The target was bacterial thioredoxin.

Target sequence: MTDKSILLRCIHCRTINRVATGRLTDNPKCGKCKTFLEFPDRPVDVTAANFDQEILVWPGVVLVEFWASWCGACRMISPAIDELARERPGLLKVAKINVDYESSLGARFGIKATPTFLLYQNGRKLNEIAGALPKTDLERWIDSSIRN

Starting binder sequence: MKKEDVKKAYLVKEYDPLKLRDVYSLYLLLKNGSVPVLTFSYDEKNIDNILSIHKDIIGDDYEIIKEYSYEEAIKIIEEKNK

A model of the two together, with the target as the first chain:
């Protein structure tokens, strides 16, 4: 795994760039427009307005969490979700959708419980699971879903 | 989610820090170990309706956990899962 690379979409020109993981700290630039490439190291707040950009057209793996303020289980796992986003920059993007404010997305995906996790890769839904899980179980679920 | 996936259900009274009021939430412990919150109400009078609507998933086999913080309710659920 020493030669791993990731795909990053330029925020300016939308060109997809391949960047070696060992060069992420070098402030890589888009090969086309020279804008600095960004990659999230914390969960991204997703709404109906940015759903396509943050999830569907994102070229890598996205863990999507539907959550709510009234959801105690969601609050319990929030530190683990933050850790996943920070520990796998570029390899795993984490998106959070607050169902209190995004009822249309909740309805679109038939969300009946919180937290509910969706896993996307290259705009394709790979898997779905409802309920809070220990971090290690969630990681296994993610990894097994990617392998098929 | 189906009744066969559910190990135990819990009706939990806890505090919603955003709305600054008590909330009554229906927690499930699934056989795969996950803990979803299926539904909620801020009004205690809606509890019977919540239980009736979800009877196909929980039946009559649920435990009431009242007046606990979210952390305490989760601990109780986790301890009973052992």
């Amino acid at each position: 795994m020493t030669d791993k690379s990731i795909l990053l979409r330029c925020i300016h020109c939308r060109t997809i760039n391949r960047v070696a993981t060992g060069r992420l700290t070098d402030n890589p630039k888009c090969g086309k427009c020279k804008t600095f490439l960004e990659f999230p190291d914390r969960p991204v707040d997703v709404t109906a307005a940015n759903f396509d950009q943050e999830i569907l057209v994102w070229p890598g793996v996205v863990l999507v969490e539907f959550w709510a303020s009234w959801c105690g289980a969601c609050r319990m796992i929030s530190p683990a979700i933050d850790e996943l986003a920070r520990e796998r920059p570029g390899l795993l993007k984490v998106a959070k959708i607050n169902v209190d404010y995004e009822s249309s997305l909740g309805a679109r995906f038939g969300i009946k419980a919180t937290p509910t996790f969706l896993l996307y890769q290259n705009g394709r839904k790979l898997n779905e699971i409802a309920g809070a899980l220990p971090k290690t179980d969630l990681e296994r679920w993610i990894d097994s879903s990617i392998r098929n | 989610m189906k009744k066969e996936d559910v190990k135990k259900a819990y009706l939990v009274k806890e505090y919603d820090p955003l709305k600054l009021r008590d909330v009554y939430s229906l927690y499930l412990l699934l056989k795969n170990g996950s803990v979803p919150v299926l539904t909620f109400s801020y009004d205690e009078k809606n509890i019977d309706n919540i239980l009736s609507i979800h009877k196909d998933i929980i039946g009559d086999d649920y435990e009431i956990i009242k007046e606990y913080s979210y952390e305490e309710a989760i601990k109780i659920i986790e301890e009973k899962n052992k």

Every structure and every verdict on binding here came from prediction, not measurement.

## Step 1: E14R and G33P

With E14R and G33P, the binder ranked far worse than the start, and no reliable complex was modelled. E14 had formed a salt bridge with target R75, so arginine probably replaced attraction with repulsion. Proline may also have strained the loop where G33 had grazed target A132 and L133.

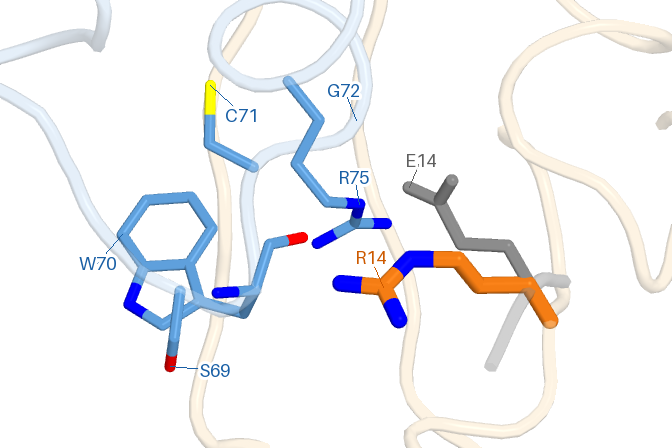
E14R is overlaid on the earlier pose, with the old side chain gray, the new one orange, and target residues including W70 and R75 blue. Dashes in these pictures mark polar contacts in a single prediction; the description keeps to bonds found in a majority of the models.

## Step 2: P36Y and I57F

The substitutions P36Y and I57F were predicted to be very damaging. P36 had rested against target A130 and G131, while helical I57 had no lasting target contact. The variant could not be placed with confidence; tyrosine may have crowded the interface, or phenylalanine disturbed the binder's fold.

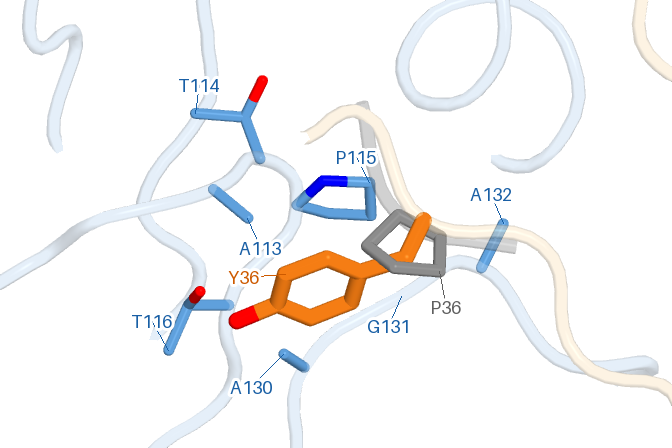
P36Y is overlaid on the earlier pose near target T114, A130 and G131.

## Step 3: M1F and D16K

Combining M1F with D16K made binding much less likely, by the model. M1 had only brushed target A113, whereas D16, on the first strand, had packed against target W70. That makes D16K the likelier cause, though there was no dependable pose to inspect.

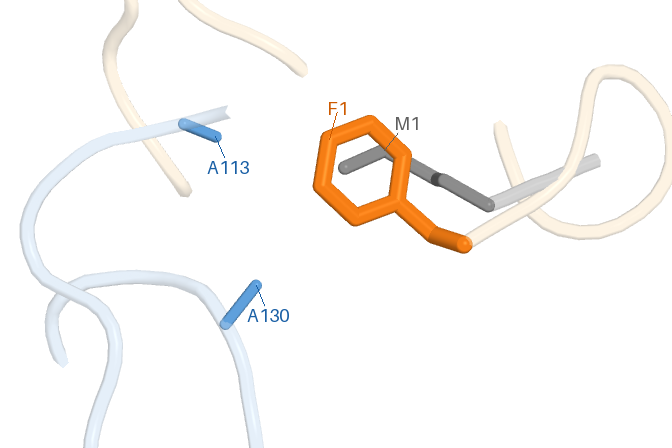
M1F is superimposed on the earlier pose beside target A113 and A130.

## Step 4: V35Y

V35Y underperformed in silico, leaving the binder's placement uncertain. V35 had made a backbone-to-backbone hydrogen bond with target A132. Tyrosine offers the same backbone groups, so its large ring was presumably hard to accommodate in this loop.

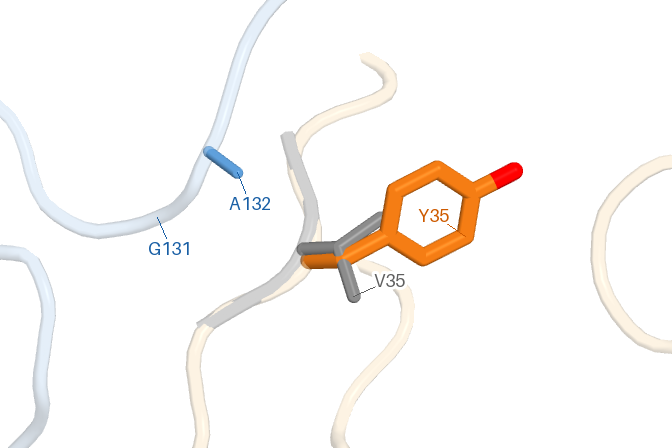
V35Y is shown with target G131 and A132.

## Step 5: D16Q

On its own, D16Q ranked far worse and gave no convincing complex. The aspartate that had lain against target W70 became longer and neutral, suggesting that its compactness, its charge or both mattered.

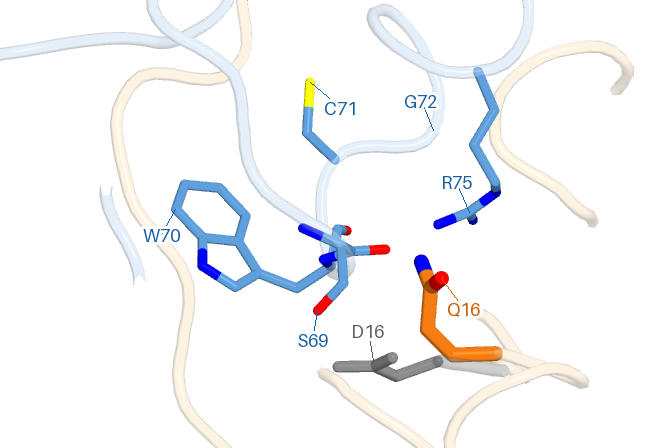
D16Q is overlaid on the earlier pose near target S69, W70 and R75.

## Step 6: D16W and I74M

A variant carrying D16W and I74M was predicted to bind much more weakly. D16 had touched target W70, and I74, on the second helix, target M76. No trustworthy pose emerged. Losing the aspartate could have sufficed, given step 5, but methionine may have contributed.

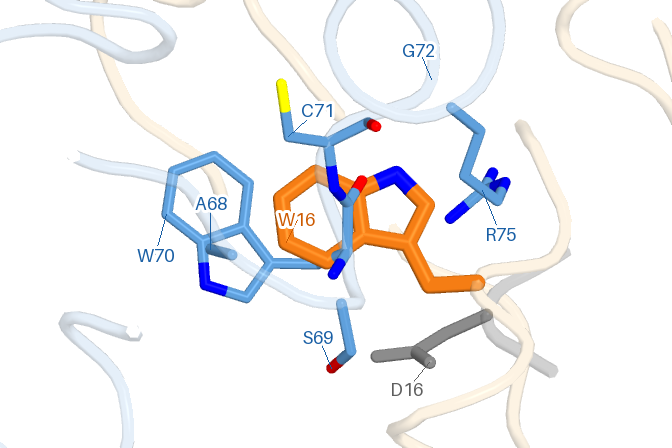
D16W is superimposed on the earlier pose beside target S69, W70 and R75.

## Step 7: Y15W and N32L

Y15W with N32L underperformed badly in silico, and the model settled on no clear arrangement. Y15 had only skimmed target R75, and N32 target I129 and L133. Such light contacts did not explain so large a loss.

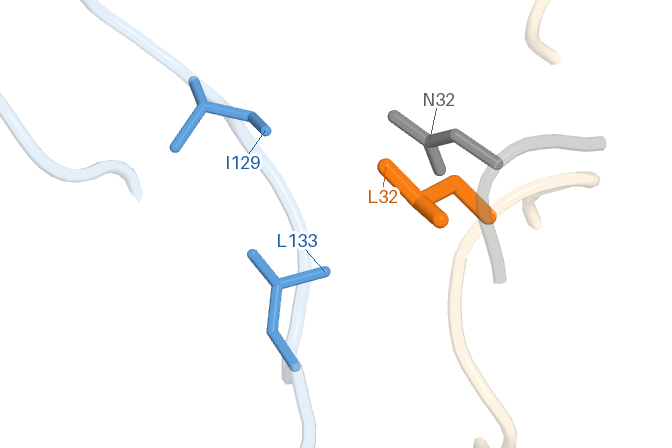
N32L is shown with target I129 and L133.

## Step 8: Y68V and Y70N

The pair Y68V and Y70N ranked better and replaced the start as the working design. Binder position 68 had no stable target contact before or after. Y70, on the second helix, had packed against target G72, R75 and M76 and hydrogen-bonded to the backbone of G72 and M76; N70 held none of these steadily.

Elsewhere, binder I74 gained packing against target A73, while D16 loosened from target W70. The contacts did not readily explain the gain, though removing a bulky ring may have let the helix settle differently.

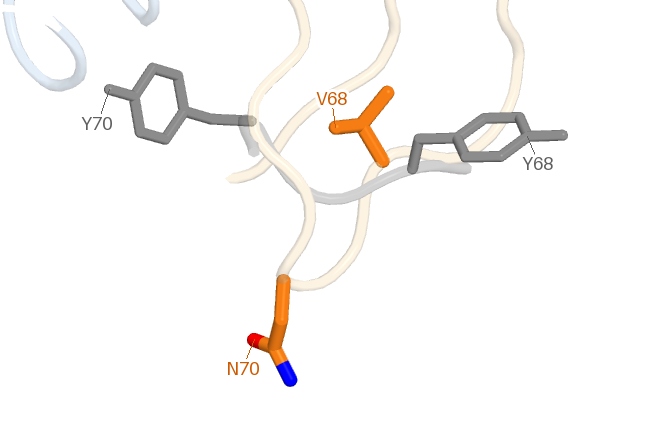
Y70N and Y68V are shown with the old binder overlaid on the new pose and no target residue near enough to draw.

## Step 9: F40H and Y42T

Together, F40H and Y42T were predicted to be damaging. H40 still lay against target W70, as F40 had, but T42 lacked the tyrosine's faint contact with that ring. Although binder D16 regained its packing there, smaller, more polar side chains probably covered the tryptophan less well.

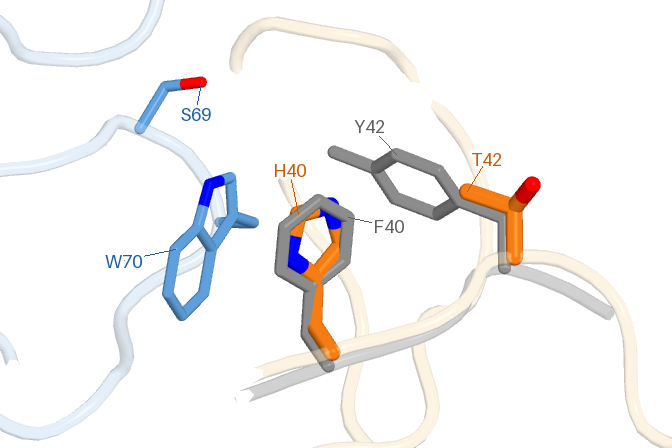
F40H and Y42T appear beside target S69 and W70.

## Step 10: D16T and P36V

D16T plus P36V ranked far worse than the working design, with no reliable placement. D16 had been lightly touching target S69, W70 and R75, and P36 had packed against target A130 and G131. Losing either the charge or proline's backbone restraint could have been responsible.

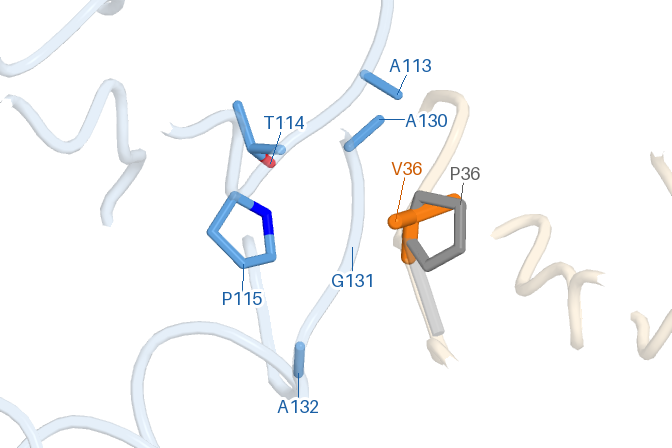
P36V is overlaid on the earlier pose near target T114, A130 and G131.

## Step 11: E14D and V35L

The variant with E14D and V35L outperformed the working design in silico, and both substitutions were kept. E14 had by now only glancing contact with target W70, G72 and R75; the shorter D14 restored the salt bridge to R75. L35 preserved the backbone hydrogen bond with target A132.

Binder D16 also gained a hydrogen bond to target S69 and packing against S69 and W70. The shorter acid may have seated the first strand better, although neither substitution was tested alone.

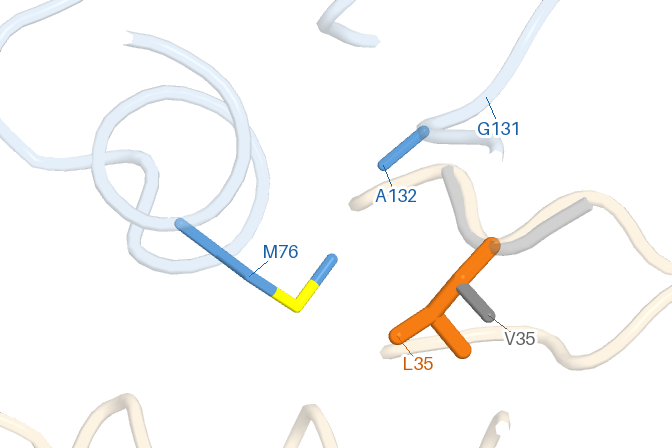
V35L is shown with target M76, G131 and A132.

## Step 12: A73L

The binder substitution A73L was predicted to be advantageous and joined the working design. Alanine had made no persistent target contact, whereas leucine reached target M76, whose flexible, nonpolar side chain suits an aliphatic partner.

Binder N70 shifted its packing from target G72 to M76, and I77 gained target L133, although P36 lost target A130. Broader hydrophobic contact along the second helix plausibly accounted for the gain.

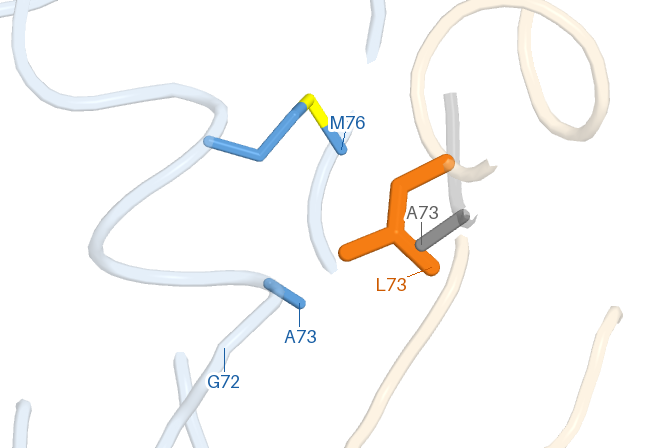
Binder A73L appears beside target G72, A73 and M76.

## Step 13: S34K and L73A

S34K with the reversal L73A was far less likely to bind, by the model, and yielded no credible pose. S34 had hydrogen-bonded to the backbone of target A130 and nestled against G131 and L133. A long, charged lysine may have fitted poorly there, while alanine gave up leucine's reach to target M76.

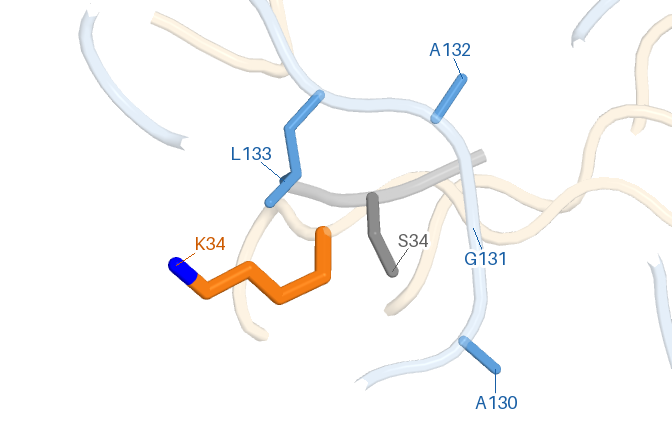
S34K is overlaid on the earlier pose beside target A130, G131, A132 and L133.

## Step 14: S34N and L73A

Pairing S34N with L73A ranked far worse. N34 retained serine's hydrogen bond and packing, but binder A73 no longer reached target M76, and binder I77 lost target M76, L133 and P134. The visible damage lay along the second helix, though asparagine may have added to it.

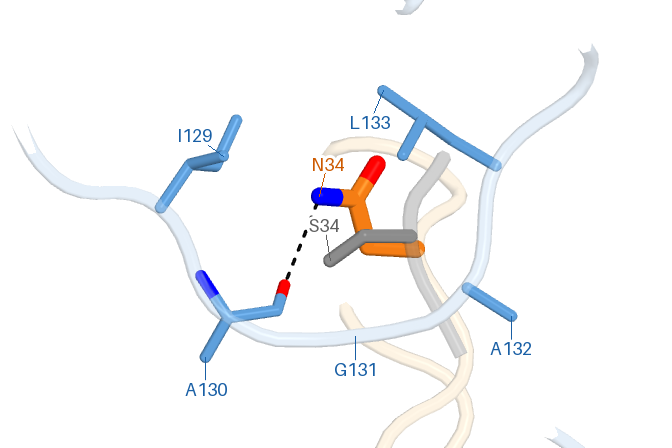
S34N is shown with target residues I129 through L133.

## Step 15: N70V and L73S

Weaker binding was predicted for N70V with L73S. Both original residues had packed against target M76, and neither replacement kept a steady target contact. Binder I77 also parted from target L133, again suggesting a loosened helix.

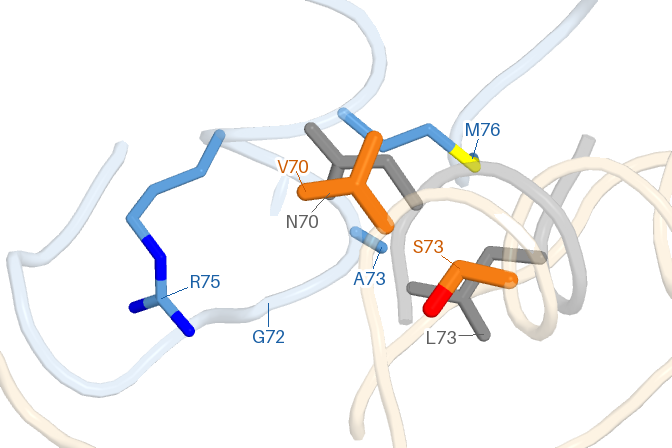
N70V and L73S appear near target G72, A73, R75 and M76.

## Step 16: L73H

L73H underperformed in silico. Histidine still touched target M76 and added G72, and binder P36 regained target A130, but N70 lost target M76 and I77 lost target L133. A flat, polar ring apparently supported the surrounding packing less well than leucine.

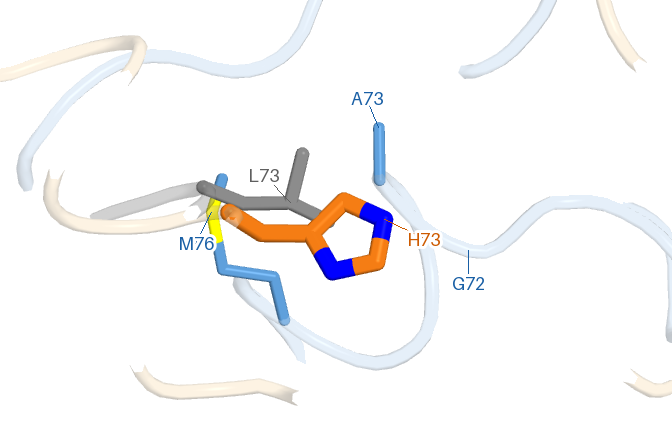
L73H is shown with target G72, A73 and M76.

## Step 17: V37L and F40L

V37L and F40L together were predicted to be highly damaging. L37 kept valine's packing against target W70 and C71 and its backbone hydrogen bond with target T114, and L40 still met W70. However, binder D16 lost its hydrogen bond and packing with target S69. Shape therefore seemed to matter here, beyond hydrophobicity alone.

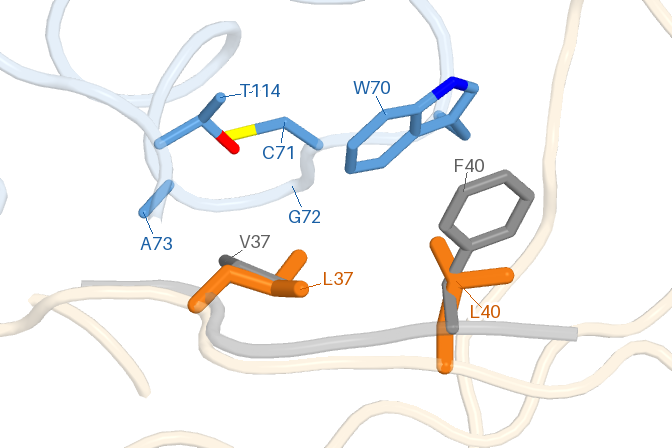
V37L and F40L appear with target residues including W70, C71 and T114.

## Step 18: N32I

The single substitution N32I ranked far worse and left the complex poorly defined. N32 had merely grazed target I129 and L133, so contacts offered little explanation. Asparagine can adopt turn conformations that isoleucine and leucine disfavor, which might also bear on step 7.

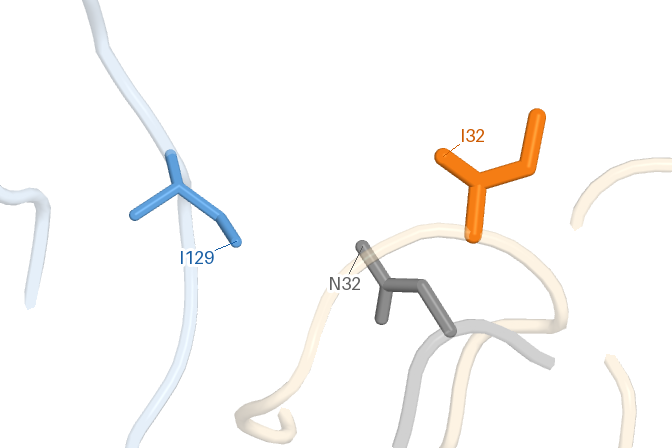
N32I is superimposed on the earlier pose beside target I129.

## Step 19: V37T

V37T was predicted to bind more weakly. Threonine maintained the backbone hydrogen bond with target T114 and the packing against W70, but lost valine's contact with target C71. Because it swaps a methyl for a hydroxyl at similar size, the result suggested a preference for a nonpolar side chain. New contact between binder L73 and target G72 did not compensate.

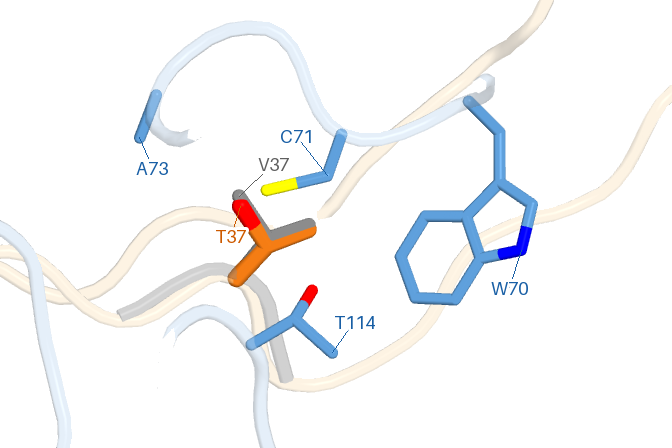
V37T is shown with target W70, C71, A73 and T114.

## What this target wants from a binder

The best design came from step 12. It carried E14D, V35L, Y68V, Y70N and A73L, ranked far better than the start, and had a confidently predicted interface.

Final binder sequence: MKKEDVKKAYLVKDYDPLKLRDVYSLYLLLKNGSLPVLTFSYDEKNIDNILSIHKDIIGDDYEIIKEVSNEELIKIIEEKNK

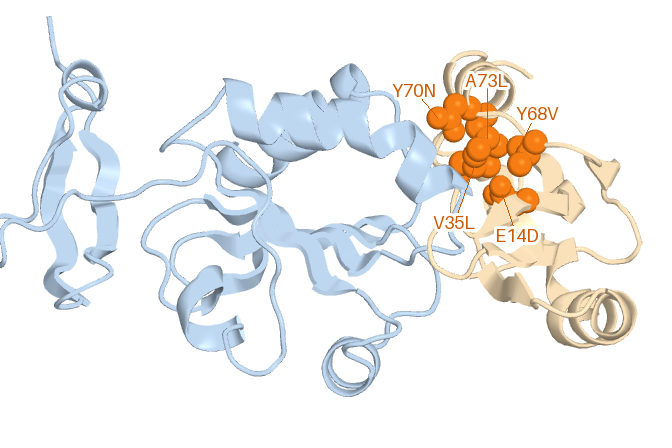
The final complex is shown with the target pale blue, the binder pale orange, and side chains that differ from the start as orange spheres.

The predictions favored short acidic residues on the binder's first strand: D14 to pair with target R75, and D16 against target S69 and W70. Target W70 was best accompanied by nonpolar V37 and aromatic F40, while binder Y27 supplied a hydrogen bond to the backbone of target G72.

In the binder's loop, they favored small, polar S34, aliphatic L35, rigid P36 and V37, with positions 34, 35 and 37 hydrogen-bonding to the target backbone at A130, A132 and T114. On the second helix, they favored N70 with hydrophobic L73, I74 and I77 around target M76, I77 also reaching target L133 and P134.

Single substitutions argued against glutamine at binder position 16, isoleucine at 32, tyrosine at 35, threonine at 37, and alanine or histidine at 73. Paired substitutions argued, less certainly, against positive charge at 14, 16 or 34 and against replacing G33, P36 or F40.